# Fitting an antibody Fv to a DUF982 protein

The target was a DUF982 domain-containing protein from Mesorhizobium. Its site consisted mostly of helices, with adjoining loops, and mixed charged side chains with nonpolar ones.

Target sequence: MSEFLPLKVKFADGKSMIVGCLTDVELALEGQWRNPEAHAYREALRLVKAAKNGECRPTVAFAAFVTAAGQQRLLQTTSPSAALGIFDIMAASIKQ

Starting antibody Fv: VH: EVQLQESGAELMKPGASVKISCKATGYTFTDYYMEWIKQRPGHSLEWIGEINPKKGRTYYNEKVKGKVTFTADASSNTAYMQLSSLTSEDSAVYYCARDDGPFGYWGQGTTLTVSS VL: DIELTQSPATLSVTPGDSVSLSCRASQSVQELLHWYQQKSHESPRLLIKYADMLESGIPSRFSGSGSGTDFTLSINSVETEDFGVYFCQQSNELPKTFGGGTKLDIK

A model of the two together, with the target as the first chain:
């Protein structure tokens, strides 16, 4: 199991969670999304299942999730992941 | 096993309309979007769009807006694509395919010939 | 729209050769790139999904690699049944788009 740079996600119903592992991605995809028919959301669902079955890398599923959440404006301004300082997750996903 | 069976070849005159069908078997029809793809002779594949067969919602490639209408009939497990105001540019093979992310399963193709 | 450019347009080889086909995207498609084979008068057949995942039932001589904008389909020891046209396709965003194809011919 790989660890990701933690992200705070706020759903359409106001609930929130921290997403830092593949299990968190799976739980977050079950939250209240603004448009569950959006293309990027459907791809994230497929890729999480593929990653759980060992059929793609977990980072691929995480990238698809970040894309979907970003498109629906569910990503909040995060505090840095002070707890871990995880190098394998800092490379790509938060340069904006 | 998953199968997509398209309707037979069509020979049409310019200005007419045609409706191509795609009957799905071997899976739950309403669980997957149905995709439509066009291939003109000597050209690559062109994505036309997709339909959610559960809710009837559609997305069309802007290049075919106003030309194409998708429908789906859950009681017969059949998706339809209607092409209107046919021209010679519409002569092509038309595929239906199931959305597995990629196009995992394809119909056999329906050849449409529009001749004056 | 994301443009996919395939090269070469045609590749002539002898059975037993190993080959690589290129697909380049005009902007990143992450790993949401898929490869298909189409033989004359047939529907396309999915070979590789999500850049490097071999589809069930596809011979292991096929493999895919790449991410972002540059992708490669590799065929290790081409067999006579492998001749045909190969397409890449992205599903990262709508509209979904295909490359122009690479024709694999017998030399």
């Amino acid at each position: 199991m790989s660890e990701f740079l933690p992200l705070k996600v706020k759903f359409a119903d106001g609930k929130s969670m921290i997403v830092g592992c593949l299990t968190d991605v799976e739980l977050a995809l079950e939250g209240q999304w603004r448009n569950p028919e959006a293309h990027a959301y459907r791809e994230a669902l497929r890729l999480v299942k593929a990653a759980k079955n060992g059929e793609c890398r977990p980072t691929v599923a995480f990238a698809a999730f970040v894309t979907a959440a970003g498109q629906q404006r569910l990503l909040q301004t995060t505090s840095p992941s002070a707890a871990l300082g995880i190098f394998d997750i800092m490379a790509a996903s938060i340069k904006q | 096993e998953v199968q997509l069976q398209e309707s037979g070849a069509e020979l049409m005159k310019p200005g007419a309309s045609v409706k191509i069908s795609c009957k799905a078997t071997g899976y739950t029809f309403t669980d997957y979007y149905m995709e439509w793809i066009k291939q003109r002779p000597g050209h690559s594949l062109e994505w036309i769009g997709e339909i959610n067969p559960k809710k009837g919602r559609t997305y069309y490639n802007e290049k075919v807006k106003g030309k194409v209408t998708f429908t789906a009939d859950a009681s017969s497990n059949t998706a339809y694509m209607q092409l209107s105001s046919l021209t010679s540019e519409d002569s092509a093979v038309y595929y239906c395919a199931r959305d597995d992310g990629p196009f995992g399963y394809w119909g056999q193709g329906t050849t449409l010939t529009v001749s004056s | 729209d994301i443009e996919l450019t395939q090269s070469p347009a045609t590749l002539s080889v002898t059975p037993g050769d190993s080959v690589s086909l290129s697909c380049r995207a005009s902007q990143s498609v992450q790993e949401l790139l898929h490869w298909y084979q189409q033989k004359s008068h047939e529907s396309p057949r999915l070979l590789i999904k999500y850049a490097d995942m071999l589809e069930s039932g596809i011979p292991s001589r096929f493999s895919g690699s790449g991410s972002g904008t540059d992708f490669t389909l590799s065929i290790n020891s081409v067999e006579t049944e492998d001749f045909g046209v190969y397409f890449c396709q992205q599903s990262n965003e709508l509209p979904k788009t295909f490359g122009g194809g690479t024709k694999l011919d017998i030399k």

Binder residues carry the prefix H: or L: for the heavy or light chain, and unprefixed residues belong to the target. Numbering runs sequentially along each chain, not by an antibody scheme. Every structure and effect on binding described here came from computation rather than experiment.

## Round 1: H:R57T, H:D99E and L:E55Q

When H:R57T, H:D99E and L:E55Q were applied, binding was predicted to strengthen over the starting design. H:Asp99 had formed salt bridges with Arg42 and Arg46 but lay near the negative Glu43. The longer H:Glu99 kept both bridges without that close approach, although a backbone hydrogen bond to Arg46 disappeared. H:Thr57 still rested against Glu37, replacing arginine's salt bridge with a hydrogen bond, while neither residue at L:55 made steady contact.

Elsewhere, Glu43 gained packing from L:Tyr50 and a hydrogen bond from L:Ser91, and L:Asp52 lost its bridge to Arg57. Reduced repulsion may have helped, but no swap was tested alone. All three entered the parent sequence, the best design so far.

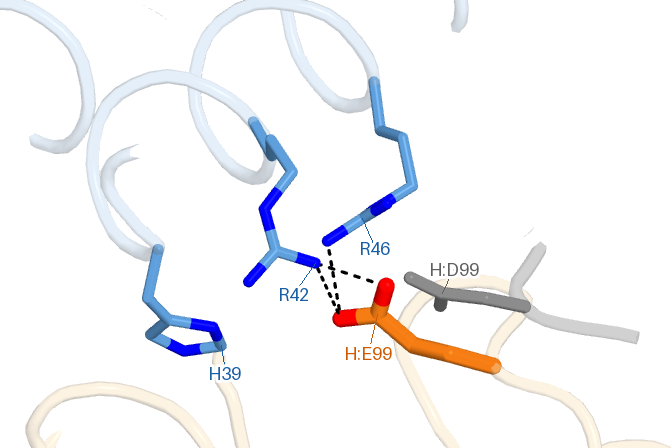
H:D99E is shown with the old side chain in gray, the new one in orange, and target His39, Arg42 and Arg46 in blue. These views use one predicted model apiece and draw its polar contacts as dashes; a bond that most other predictions lack is treated as absent in the text.

## Round 2: H:N52D, H:D100P and L:Q30E

After H:N52D, H:D100P and L:Q30E, predicted binding deteriorated sharply. H:Asn52 had hydrogen-bonded to Glu37, H:Asp100 had grazed Arg46, and L:Gln30 had brushed Ala63, Ala64, Thr67 and Ser93. The variant could not be placed reliably, leaving its contacts unknown. Aspartate may have repelled Glu37, or proline may have distorted CDR-H3.

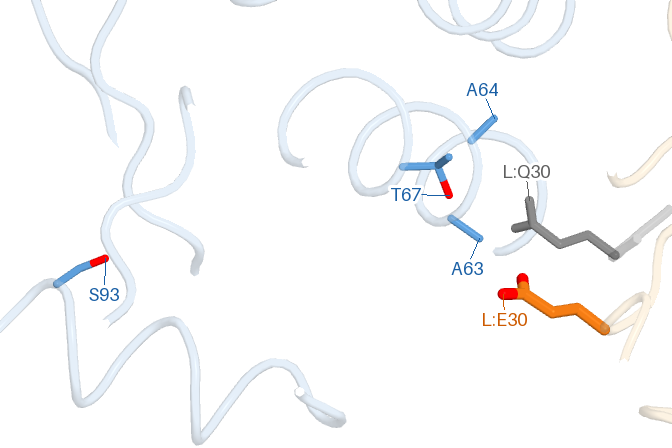
L:Q30E is shown with target Ala63, Ala64, Thr67 and Ser93.

## Round 3: H:Y33F, H:K55H and L:L32I

The combination of H:Y33F, H:K55H and L:L32I greatly impaired modelled binding. Glu37 had received a hydrogen bond from H:Tyr33 and a salt bridge from H:Lys55. Phenylalanine lacks the hydroxyl and histidine is mostly neutral, so both links were at risk. Isoleucine's different branching could also have disturbed the fit of L:Leu32 against Glu43 and Leu47. No dependable complex emerged to distinguish these possibilities.

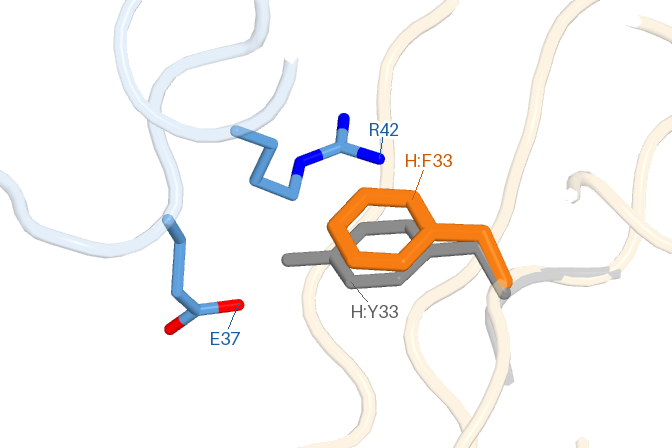
H:Y33F is overlaid on the parent's pose beside target Glu37 and Arg42.

## Round 4: H:N52I

Against the parent sequence, the H:N52I variant lost heavily on predicted affinity. Its placement was uncertain, but isoleucine cannot supply the side-chain hydrogen bond that H:Asn52 had made to Glu37. This single swap suggested that the CDR-H2 position needed a small, polar residue.

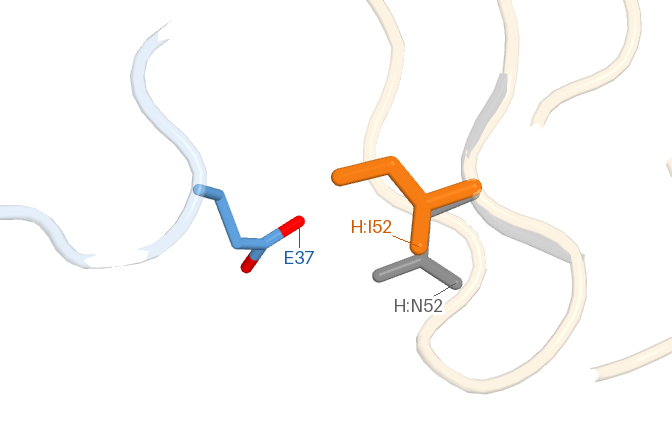
H:N52I is overlaid on the parent's pose beside target Glu37.

## Round 5: H:G101E and L:S91K

With H:G101E and L:S91K applied, binding was expected to weaken greatly. H:Gly101 had lightly touched Glu43 and Arg46, while L:Ser91 had made a hydrogen bond to Glu43 and a backbone hydrogen bond to His39. Two long, charged side chains may have crowded this area, though the variant gave no trustworthy structure.

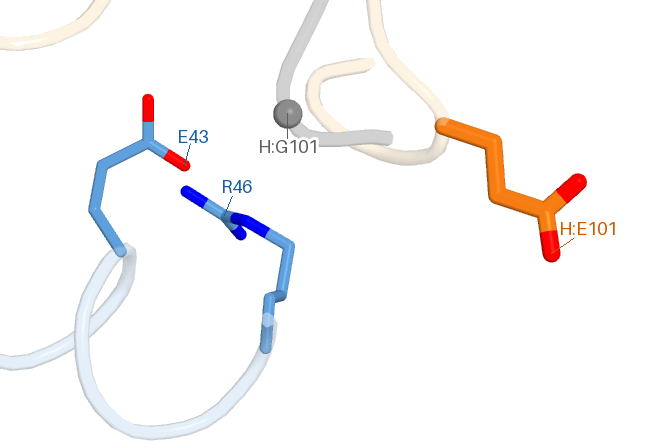
H:G101E is overlaid on the parent's pose beside target Glu43 and Arg46.

## Round 6: H:Y33W

Computed binding after H:Y33W improved. In CDR-H1, tyrosine had hydrogen-bonded to Glu37 and leaned on Arg42. Tryptophan gave up that bond but packed against both residues, and H:Tyr59 gained a hydrogen bond to Asn35. The broader ring probably covered the carbon portions of these charged side chains better. The swap joined the parent sequence.

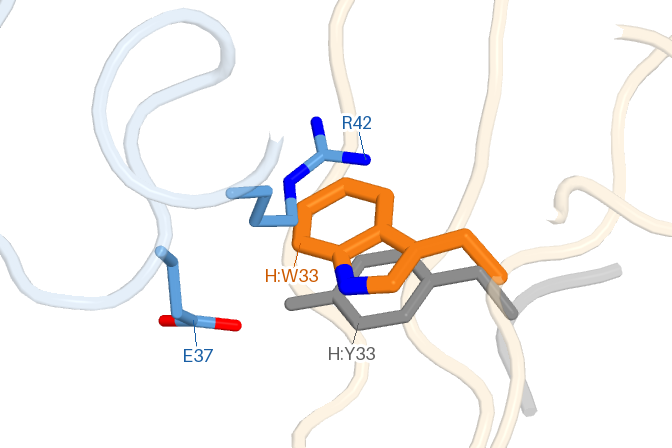
H:Y33W is shown with target Glu37 and Arg42.

## Round 7: L:Y50S

L:Y50S was instructive because it severely impaired predicted binding. L:Tyr50, in CDR-L2, had hydrogen-bonded to Glu43 and Arg46 while lying against Glu43 and Leu47. Serine only just reached Arg46, and H:Glu99 now sat near the like-charged Glu43. A hydroxyl was apparently insufficient without the ring's reach and surface.

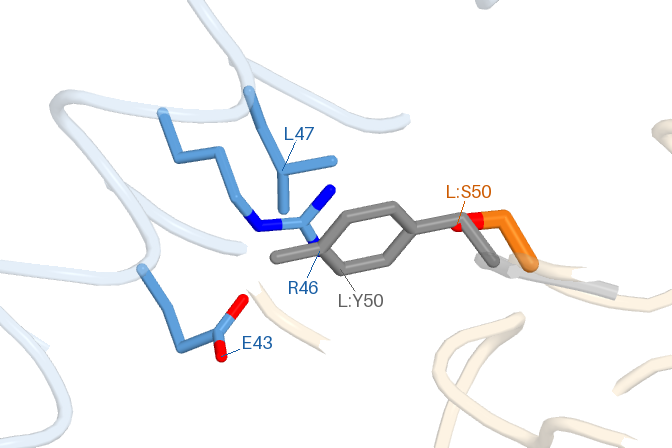
L:Y50S is shown with target Glu43, Arg46 and Leu47.

## Round 8: H:E50P, L:L32A and L:Y50D

The variant with H:E50P, L:L32A and L:Y50D fell far behind the parent sequence on modelled affinity. Proline removed the acid that had paired with Arg42, alanine shortened a side chain covering Glu43 and Leu47, and aspartate replaced tyrosine with a negative charge near Glu43. Any could have contributed, and the new binding geometry remained unresolved.

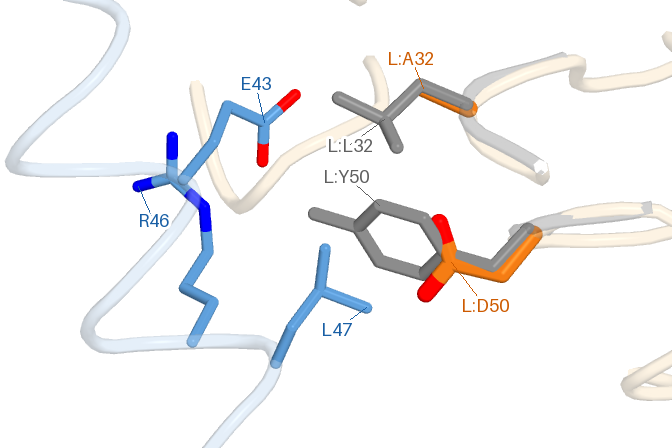
L:Y50D and L:L32A are overlaid on the parent's pose beside target Glu43, Arg46 and Leu47.

## Round 9: H:D100E and L:N92Y

When H:D100E and L:N92Y were applied, the hold on the target was predicted to strengthen. In CDR-L3, L:Asn92 had scarcely met His39, whereas tyrosine settled against Thr67. Either acid at H:100 merely skimmed Arg46. The added aromatic packing was a plausible explanation, although the two effects were not separated. Both swaps were carried forward.

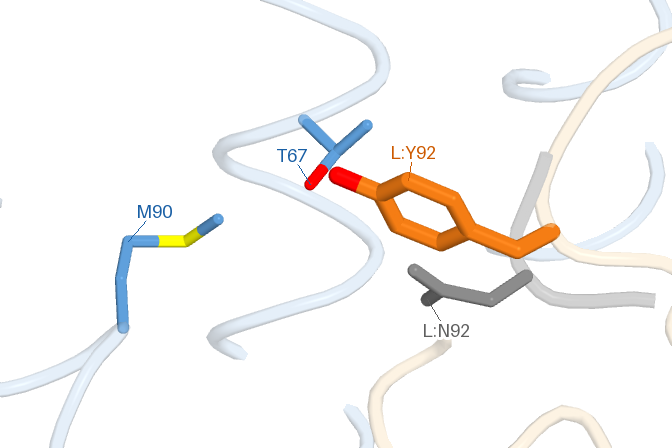
L:N92Y is shown with target Thr67 and Met90.

## Round 10: H:W33S

After H:W33S, modelled binding deteriorated steeply, and no convincing arrangement of the complex was found. Serine was probably too small to replace tryptophan's cover over Glu37 and Arg42, consistent with the earlier gain from enlarging the ring.

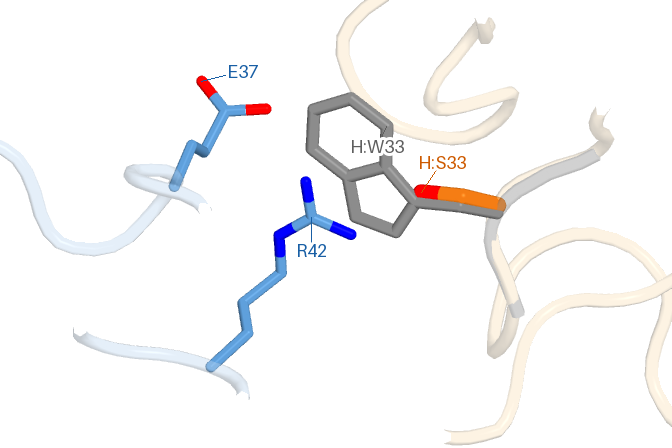
H:W33S is overlaid on the parent's pose beside target Glu37 and Arg42.

## Round 11: L:L32E

L:L32E greatly impaired computed binding. This CDR-L1 leucine had packed against Glu43 and Leu47. Glutamate retained the Leu47 contact but brought its negative charge close to Glu43, so repulsion likely replaced useful packing.

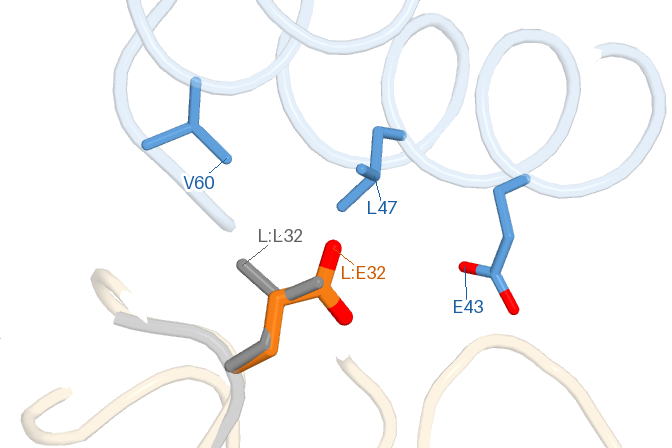
L:L32E is shown with target Glu43, Leu47 and Val60, with the parent overlaid on the new pose.

## Round 12: H:N52D and H:E100D

Against the parent sequence, the variant with H:N52D and H:E100D lost by a wide margin on predicted affinity. Its contacts could not be assigned reliably. H:E100D restored an earlier residue at a marginal contact with Arg46, whereas H:N52D turned a hydrogen-bond donor beside Glu37 into an acid. The latter was the likelier cause, in line with rounds 2 and 4, but was never tested alone.

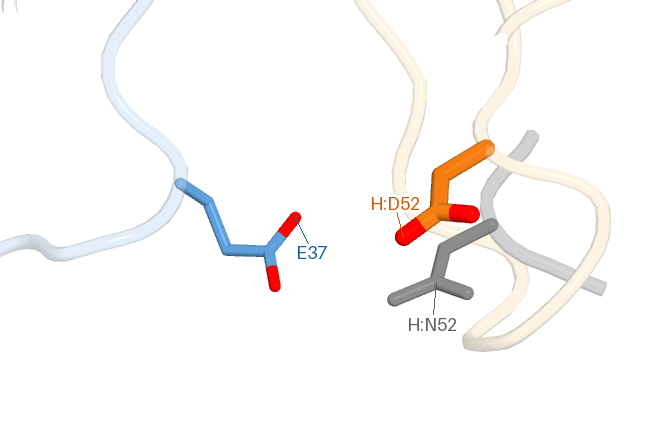
H:N52D is shown with target Glu37.

## Round 13: L:E31T and L:S91D

Once L:E31T and L:S91D were applied, binding was expected to weaken drastically. L:Glu31 had formed a salt bridge with Arg57 and rested on Val60, and neutral threonine could not preserve that bridge. Aspartate at L:91 may have repelled Glu43, serine's former partner. Without a reliable model of the complex, both explanations stayed tentative.

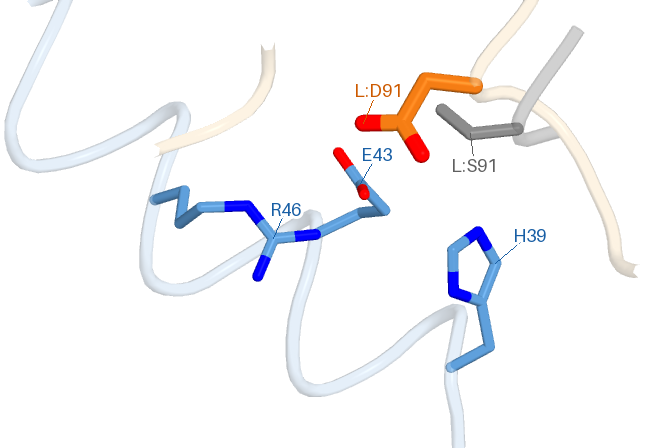
L:S91D is shown with target His39, Glu43 and Arg46.

## Round 14: H:W33Y and L:L32R

Predicted binding after H:W33Y and L:L32R deteriorated greatly. L:Arg32 formed a salt bridge with Glu43 and touched Ala64, but leucine's packing against Glu43 and Leu47 was gone. H:Tyr33 stayed against Arg42 and exchanged packing on Glu37 for a hydrogen bond. H:Lys55 regained a bridge to Glu37, while H:Tyr59 lost its bond to Asn35. The added charge pairs apparently could not compensate for the lost contacts.

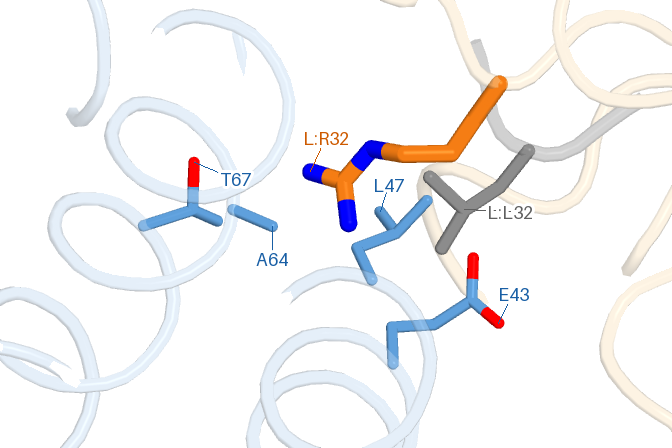
L:L32R is shown with target Glu43, Leu47, Ala64 and Thr67.

## Round 15: L:E31G and L:L94Q

Together, L:E31G and L:L94Q impaired modelled binding. Glycine gave up both the Arg57 salt bridge and the Val60 packing, while L:Gln94 lay against His39 as leucine had. The lost contacts pointed toward L:31, although a cost from the more polar glutamine could not be excluded.

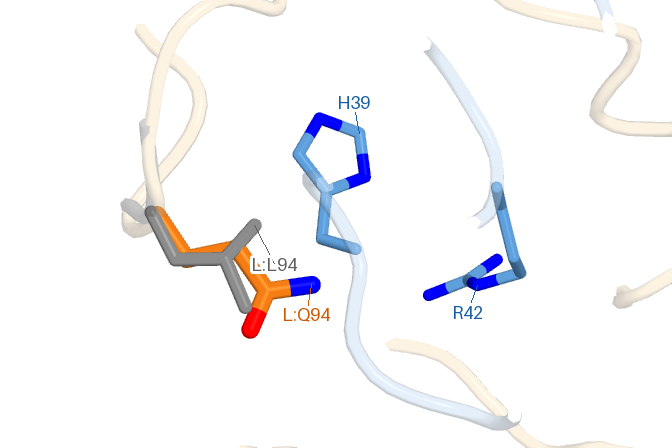
L:L94Q is shown with target His39 and Arg42.

## What this target wanted from a binder

The best design came from round 9 and was predicted to bind far better than the start, with a confidently modelled interface. It carried H:Y33W, H:R57T, H:D99E, H:D100E, L:E55Q and L:N92Y.

Final sequence: VH: EVQLQESGAELMKPGASVKISCKATGYTFTDYWMEWIKQRPGHSLEWIGEINPKKGTTYYNEKVKGKVTFTADASSNTAYMQLSSLTSEDSAVYYCAREEGPFGYWGQGTTLTVSS VL: DIELTQSPATLSVTPGDSVSLSCRASQSVQELLHWYQQKSHESPRLLIKYADMLQSGIPSRFSGSGSGTDFTLSINSVETEDFGVYFCQQSYELPKTFGGGTKLDIK

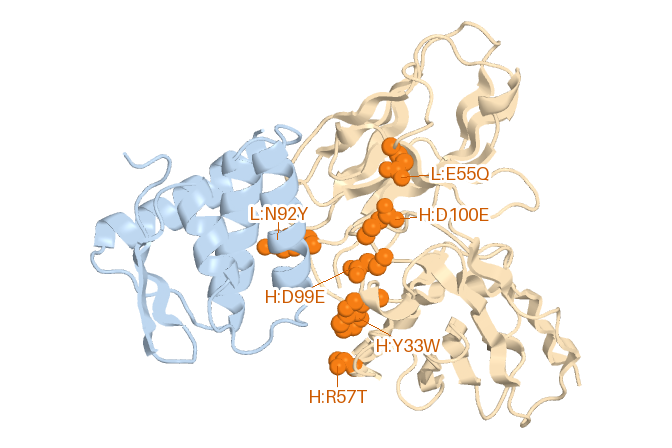
The final complex is shown with the target in pale blue, the binder in pale orange, and side chains changed from the start as orange spheres.

On the heavy chain, the predictions favored a broad aromatic ring at H:33 over Glu37 and Arg42, and a neutral hydrogen-bond donor at H:52 beside Glu37. The best design met the target's arginines with acids: H:Glu50 at Arg42, H:Glu99 at Arg42 and Arg46, and L:Glu31 at Arg57.

On the light chain, the predictions favored nonpolar L:Leu32 and aromatic L:Tyr50 against Glu43 and Leu47. Small, polar L:Ser91 and aromatic L:Tyr92 also appeared suitable, although their support, like that for the acids, came only from combined swaps. The changes to avoid were shrinking the aromatic contacts, crowding Glu37 or Glu43 with new negative charge, and trading established packing for extra salt bridges.